Researcher: How does a small helical binder grip a surface where hydrophobic side chains lie among charged ones? The target is a protein-tyrosine-phosphatase from unclassified Elusimicrobiota.

Target sequence: MKVLFVCTGNMCRSPAAEKMLLHAGGAGFEARSRGTAAQAYCKMPRQISAFLNRMGITDTAHTPTLITETDINWADLILVMETCHFEHLADKFPQSLRKMHLFLDYCNGLSGADLRDPMGKNDKAFEEVLTEIRVAVEQLVKKTDSGKTF

Starting minibinder: MSEDEVFELYVENFRNSSVRNILLVLFLFFKFMLGKSDEEAKRLAKELYDEILSKSKSAEEFKREIVKAARKRYAEAKAARQ

Predicted complex (target, then binder):
């Protein structure tokens, strides 16, 4: 299953989700993460790398990458972190509508819920958001393993 | 991609989304397909969503009625531009 995670900067939420899914889901998943406004010179914050390392994830290399139509076409499932990302993709890449969902709604049944952006906030905010991502990714793996497809 | 093809993608999303998420997709439908302002699209989406939700006995019925209403609104908008 090919999963595309989308946030604004592709620095925090979406790359964390990508790496957690590859770790938890094994060979059953391919994952990418992209940003609606990613800047390649930006770097994934140390708080993300540290959290991933504590999970046993050592491959924390990441370059923020702007979303393209090729990414949309590649994906079987598109998980956006916020309603504003949903709106952006519906406007710019309407073909995404067929396979696009809000991350927390799809994974945890938290209808209409945005996943908060921890950028510029303290370590506790990062820990909370990253824990939310871990729980949601675990649910995504269980949902797929139960024989449900999207 | 044609306008009709994009509309059918909205229909597909309505069928595959949670009941609560359909409010967001209705807003985007009014805004991007029917050309409404943000304020008008929010109002129209909420009005339609609430009306159909109050009359529906299941998620399946709700989604079926949302799709039916969306098709009617889309057809009316196309006719008005002709």
């Amino acid at each position: 299953m090919k999963v595309l995670f989308v946030c604004t900067g592709n620095m925090c939420r979406s790359p964390a989700a990508e790496k957690m899914l590859l770790h938890a889901g094994g060979a059953g998943f391919e994952a990418r993460s992209r940003g609606t406004a990613a800047q390649a010179y930006c770097k994934m914050p140390r708080q993300i790398s540290a959290f991933l390392n504590r999970m046993g994830i050592t491959d924390t290399a990441h370059t923020p990458t702007l979303i393209t139509e090729t990414d949309i076409n590649w994906a079987d499932l598109i998980l956006v972190m916020e309603t504003c990302h949903f709106e952006h993709l519906a406007d710019k890449f309407p073909q995404s509508l067929r396979k696009m969902h809000l991350f927390l709604d799809y994974c945890n049944g938290l209808s209409g819920a945005d996943l908060r952006d921890p950028m510029g906030k303290n370590d506790k905010a990062f820990e909370e958001v990253l824990t939310e991502i871990r729980v949601a990714v675990e649910q995504l793996v269980k949902k797929t393993d139960s024989g449900k497809t999207f | 991609m044609s306008e009709d093809e994009v509309f059918e993608l909205y229909v597909e999303n309505f069928r595959n989304s949670s009941v609560r998420n359909i409010l967001l997709v209705l807003f985007l439908f009014f805004k991007f397909m029917l050309g409404k302002s943000d304020e008008e699209a929010k109002r129209l989406a909420k009005e339609l969503y609430d009306e159909i939700l109050s009359k529906s006995k299941s998620a399946e019925e709700f989604k079926r009625e949302i799709v039916k209403a969306a098709r009617k609104r889309y057809a009316e908008a196309k006719a008005a531009r002709q």

Modeller: The binder's first helix lies against target residues Pro94, Gln95, Leu97 and Arg98, while its second covers Phe86 and the acidic Glu87 and Asp91. All structures and outcomes here come from comparing computed predictions, not from measurements.

Researcher: In the binder's first helix, Asn13 hydrogen-bonds to the target backbone at Leu97 and Met100. What does N13L do?

Modeller: The variant underperforms the starting design in silico. Leucine rests on Leu97 but makes neither hydrogen bond, and its bulk may fit poorly so near the backbone.

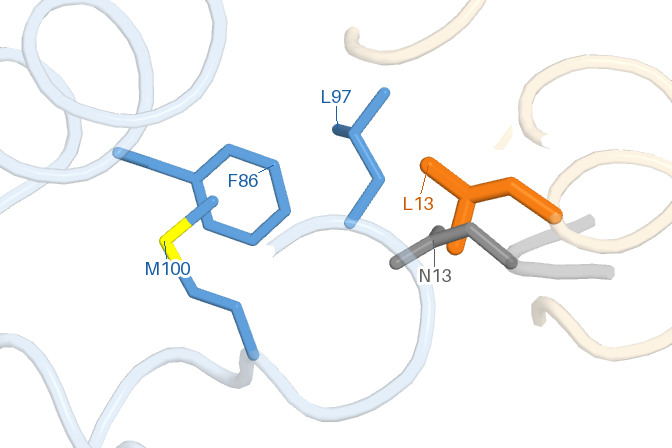
N13L beside target Phe86, Leu97 and Met100, with the old side chain gray, the new one orange and target residues blue. In every panel, a dashed line is a polar contact in that particular model; some don't hold up in repeat predictions, and the text doesn't count them.

Researcher: Phe32, in the second helix, lies against target Glu87, Ala90 and Asp91. What about F32R?

Modeller: Predicted binding is much weaker. Arginine forms a salt bridge with Asp91 but leaves Glu87 and Ala90, suggesting that a charge pair cannot replace the ring's broad packing.

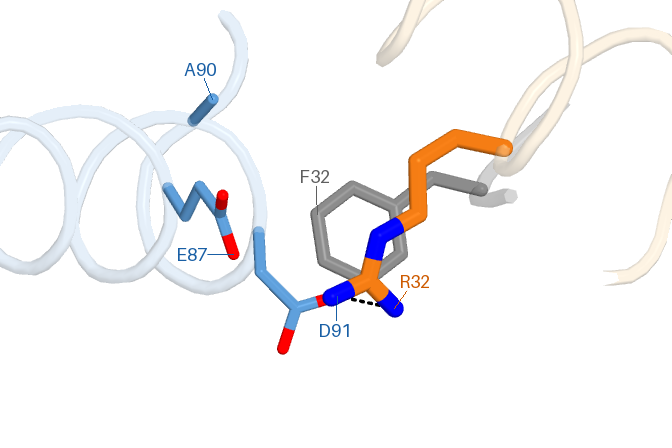
F32R with target Glu87, Ala90 and Asp91.

Researcher: In the same helix, Arg20 touches target Ser111 and Phe27 grazes Glu87. How do R20K and F27R fare together?

Modeller: This variant is predicted to bind more tightly and becomes the working design. Lys20 still meets Ser111, while Arg27 forms a salt bridge with Glu87. That pairing may help, though neither mutation is tested alone.

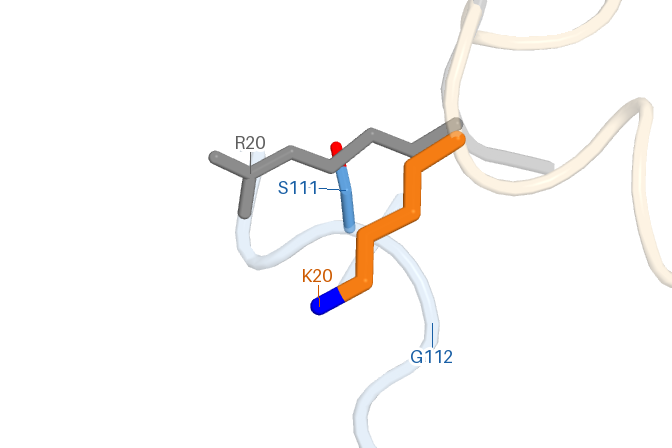
R20K with target Ser111 and Gly112.

Researcher: What if N13I replaces the asparagine bonded to the target's Leu97 and Met100 backbone?

Modeller: It is predicted to bind more weakly than the working design. Isoleucine contacts target Leu97 and Arg98 without those hydrogen bonds. Like leucine, it may be too bulky here.

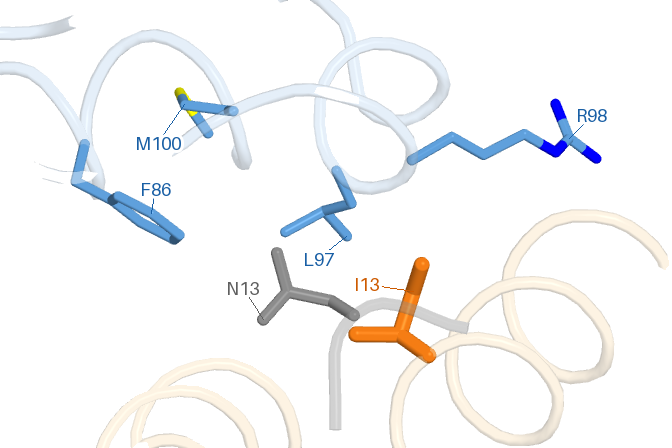
N13I with target Phe86, Leu97, Arg98 and Met100.

Researcher: Tyr10 in the first helix rests on target Leu97, and the binder's loop residue Ser18 hydrogen-bonds to Asp105. What happens with Y10L plus S18H?

Modeller: The pair is predicted to be severely damaging. The binder cannot be placed reliably, so there are no new contacts to interpret, and either mutation could be responsible.

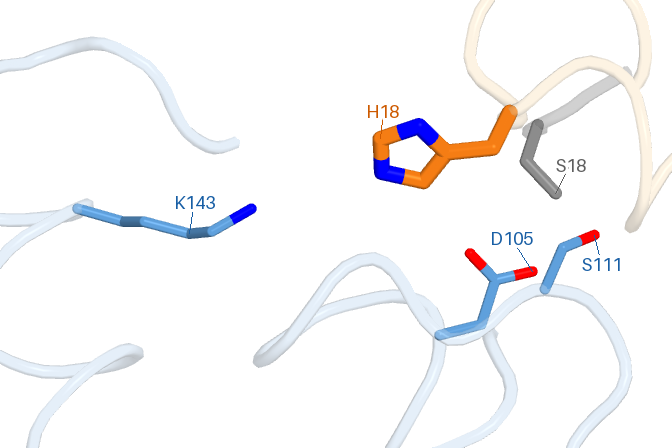
S18H with target Asp105, Ser111 and Lys143.

Researcher: Val25, in the second helix, touches target Phe86. How does V25F compare?

Modeller: It is predicted to be tolerated, with little change, so Val25 stays. Phenylalanine also meets Phe86, but the larger side chain apparently brings no net benefit.

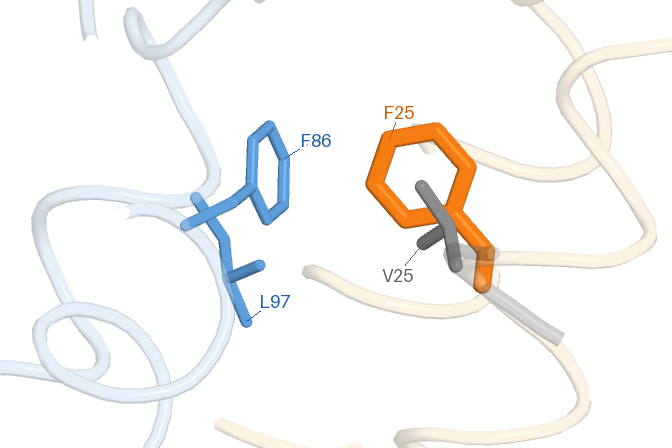
V25F with target Phe86 and Leu97.

Researcher: What about S18Y with R27Y, changing the serine bonded to target Asp105 and the arginine paired with Glu87?

Modeller: That variant underperforms by a wide margin in silico. Tyr18 loses Asp105 and only brushes target Lys143. Tyr27 lies against Glu87 and hydrogen-bonds to it, but offers no positive charge. Either loss could matter.

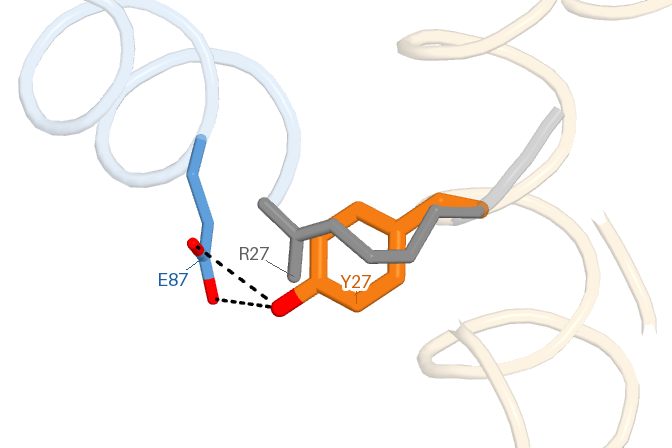
R27Y with target Glu87.

Researcher: In the first helix, Tyr10 contacts target Leu97 and Glu12 lies against Arg98. What follows from Y10R and E12S together?

Modeller: Predicted binding is far weaker, and no dependable arrangement of the complex emerges. Both this variant and the earlier one replacing Tyr10 behave this way, hinting that its ring matters, though each carries another mutation.

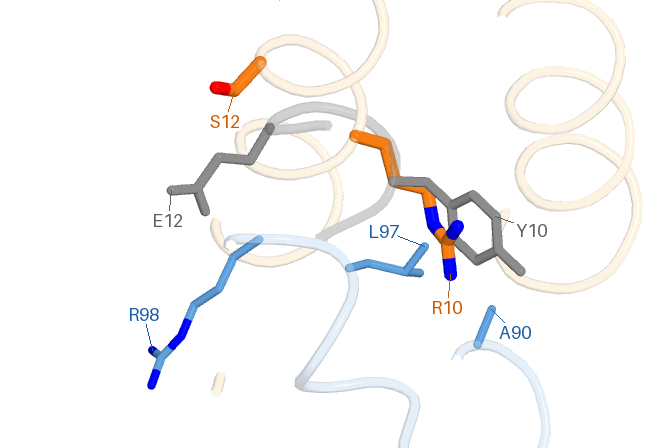
Y10R and E12S with target Ala90, Leu97 and Arg98.

Researcher: Val6 in the first helix meets target Pro94, and Leu24 in the second covers Thr83 and Phe86. And V6M with L24P?

Modeller: The variant is predicted to bind much more weakly. The binder shifts, leaving Pro24 against target Asp105 and Met6 just reaching Ala90 and Leu97. Proline lacks the backbone hydrogen that a helix uses and may distort it, but the methionine could also contribute.

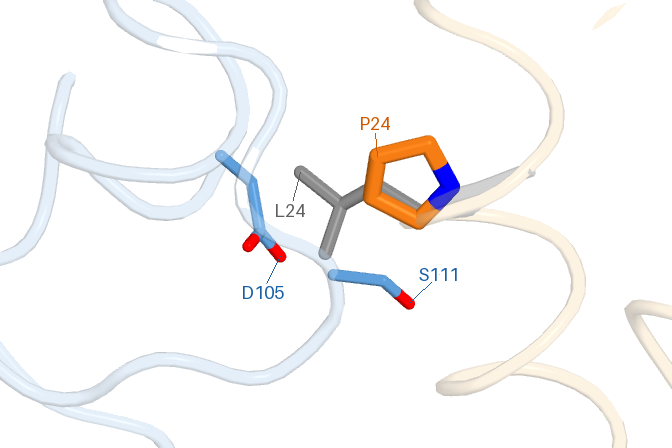
L24P with target Asp105 and Ser111, the old binder overlaid on the new pose.

Researcher: Back at the binder's Asn13, with its hydrogen bonds to target Leu97 and Met100, what does N13V give?

Modeller: Predicted binding is about the same, and the working design keeps asparagine. Valine touches Leu97 without either hydrogen bond. Being smaller than leucine or isoleucine, it may fit well enough to offset that loss.

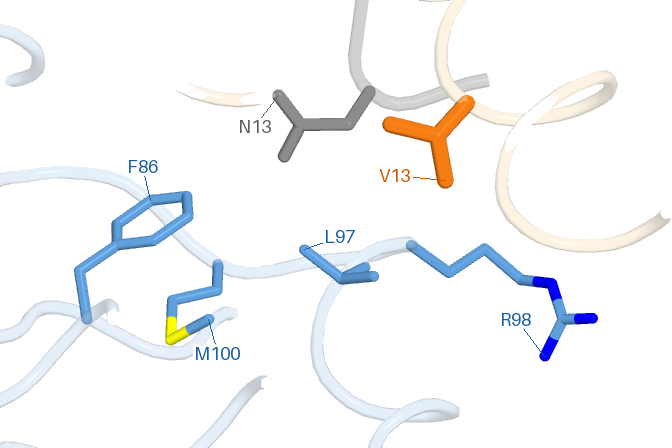
N13V with target Phe86, Leu97, Arg98 and Met100.

Researcher: Asp38, in the binder's third helix, sits near target Glu87, which is also negative. What does D38K do?

Modeller: The charge reversal is predicted to be damaging. Lys38 finds no lasting target contact, and the binder's Arg27 loses its salt bridge to Glu87. Perhaps Asp38 helps position that arginine, whereas lysine repels it.

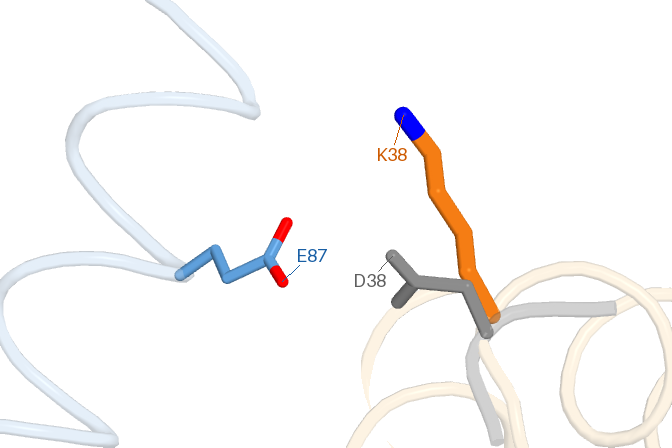
D38K with target Glu87.

Researcher: In the working design, Phe32 lies across target Glu87 and Asp91. How does F32N fare?

Modeller: It underperforms badly in silico. Asparagine scarcely reaches Asp91, and the binder's neighbouring Lys31 loses its salt bridge to Glu87. The short amide probably cannot cover the surface that the ring does.

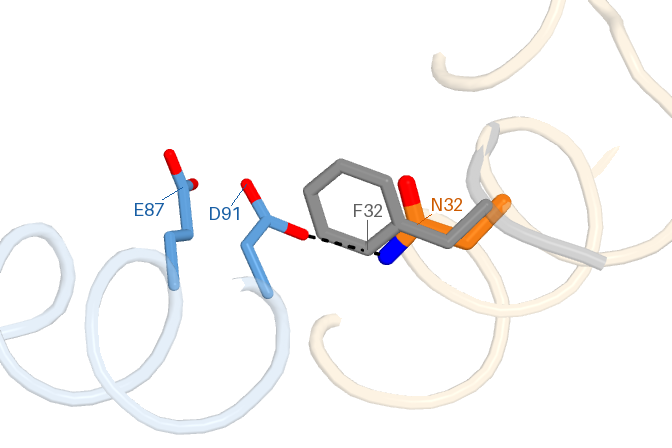
F32N with target Glu87 and Asp91.

Researcher: One helical turn away, the binder's Leu28 sits against target Phe86 and Glu87. What comes of L28I?

Modeller: Predicted binding is weaker. Isoleucine meets the same residues, so the contacts do not explain the result. Branching closer to the backbone may suit the helix or the local fit less well.

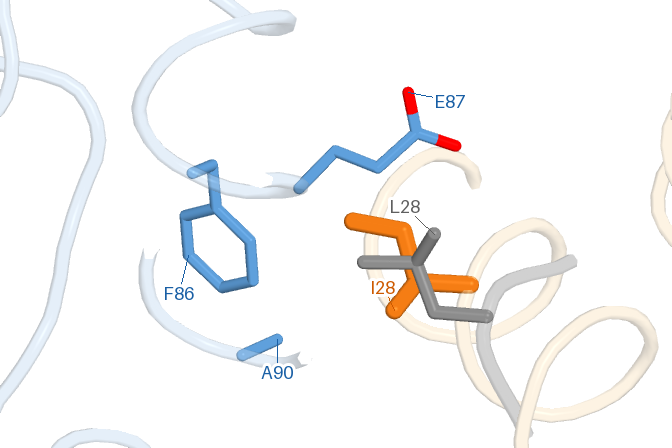
L28I with target Phe86, Glu87 and Ala90.

Researcher: Asn21, in the second helix, makes light contact with target Phe86, Leu102 and Asp105. What about N21Q?

Modeller: The mutation is predicted to be advantageous and joins the working design. Gln21 hydrogen-bonds to the backbone of Leu102, a target strand residue that the binder's Leu24 now also touches. One extra methylene probably brings the amide within bonding reach.

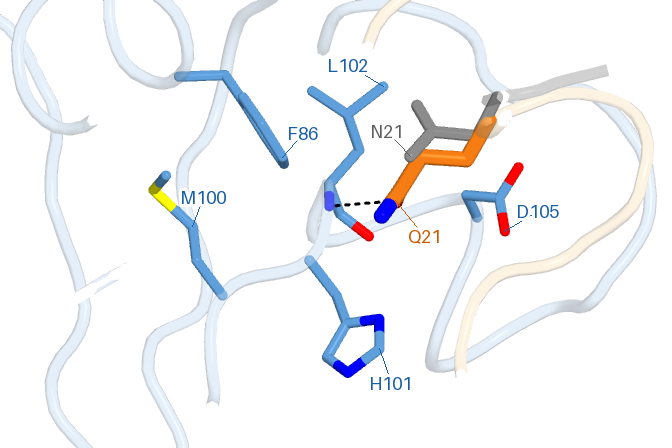
N21Q with target Phe86, Met100, His101, Leu102 and Asp105.

Researcher: The binder's Asn13 still bonds to the target backbone at Leu97 and Met100. How does N13S compare?

Modeller: This variant outperforms the working design in silico and replaces it. Serine fits against Leu97 and keeps a hydrogen bond to its backbone. Nearby, the binder's Leu9 gains contact with target Pro94 and Gln95, and its Asn16 bonds to the backbone of Arg98. A small polar residue may let the helix settle closer, which would also fit valine being tolerated while leucine and isoleucine are not.

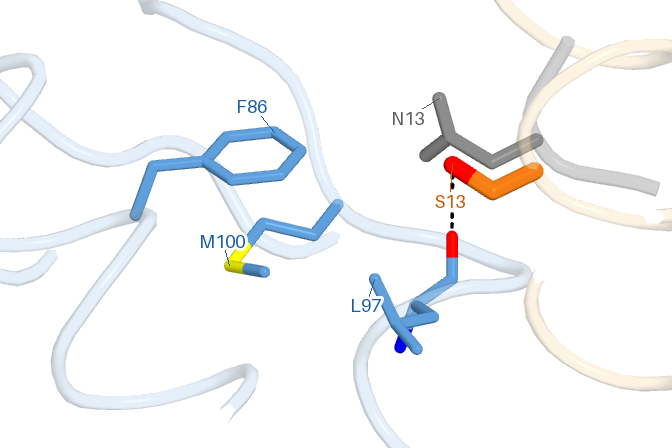
N13S with target Phe86, Leu97 and Met100.

Researcher: And F32D, where the binder's ring meets target Glu87 and Asp91?

Modeller: It is predicted to bind more weakly. Aspartate puts a negative charge beside Asp91, and the binder's Lys31 no longer pairs with Glu87. Repulsion may contribute, but positive and neutral replacements also fall short, so losing the ring is the likelier common cause. The contacts do not explain why the drop is smaller here.

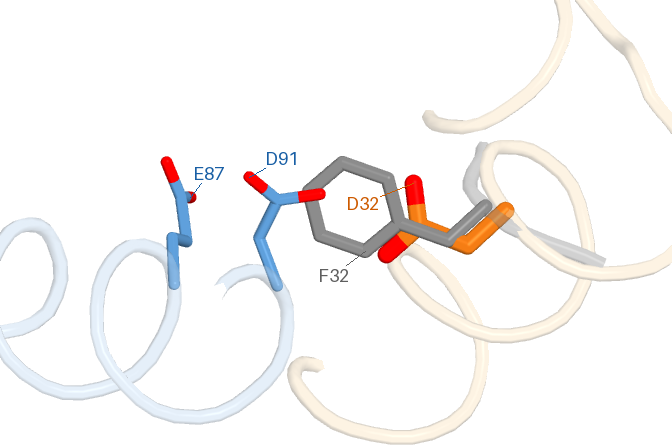
F32D with target Glu87 and Asp91.

Researcher: Which design comes out best overall?

Modeller: The one carrying N13S, R20K, N21Q and F27R. Its predicted binding is much stronger than that of the starting design, and its interface is modelled with confidence.

Final minibinder: MSEDEVFELYVESFRNSSVKQILLVLRLFFKFMLGKSDEEAKRLAKELYDEILSKSKSAEEFKREIVKAARKRYAEAKAARQ

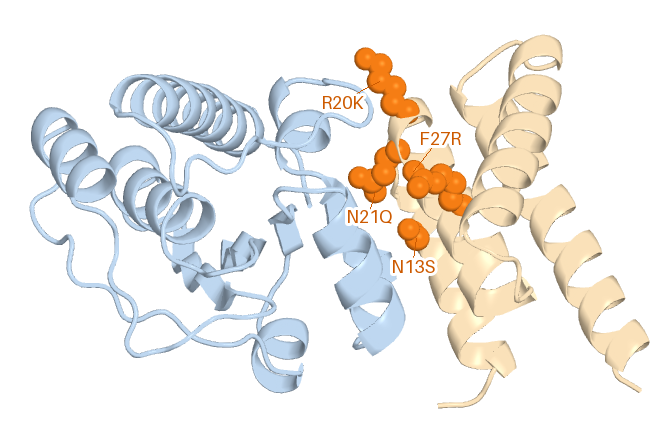
The final complex, with the target pale blue, the binder pale orange and the side chains that differ from the start as orange spheres.

Researcher: What, then, does this target want from a binder?

Modeller: The predictions favor a hydrophobic face on the binder's second helix, with Leu24, Val25 and Leu28 around target Phe86, and the Phe32 ring across Glu87 and Asp91. On the first helix, Val6, Leu9 and Tyr10 cover the target from Pro94 to Arg98, although none is tested alone.

They also favor polar side chains sized to meet the target's backbone: a short serine at binder position 13 for Leu97, and a longer glutamine at 21, which bonds to both Met100 and Leu102 in the final model. There the binder's Ser18 bonds to target Asp105, Lys20 to the backbone of Gly109, and Lys31 pairs with Glu87. Arg27 is retained, but its salt bridge is not among the final contacts, so its role is less certain.

The predictions argue against bulky aliphatic residues at binder position 13, isoleucine at 28, polar or charged residues at 32, and lysine at 38. Replacing Tyr10, putting a ring at 18 or placing proline at 24 also looks risky, though that evidence comes only from paired mutations.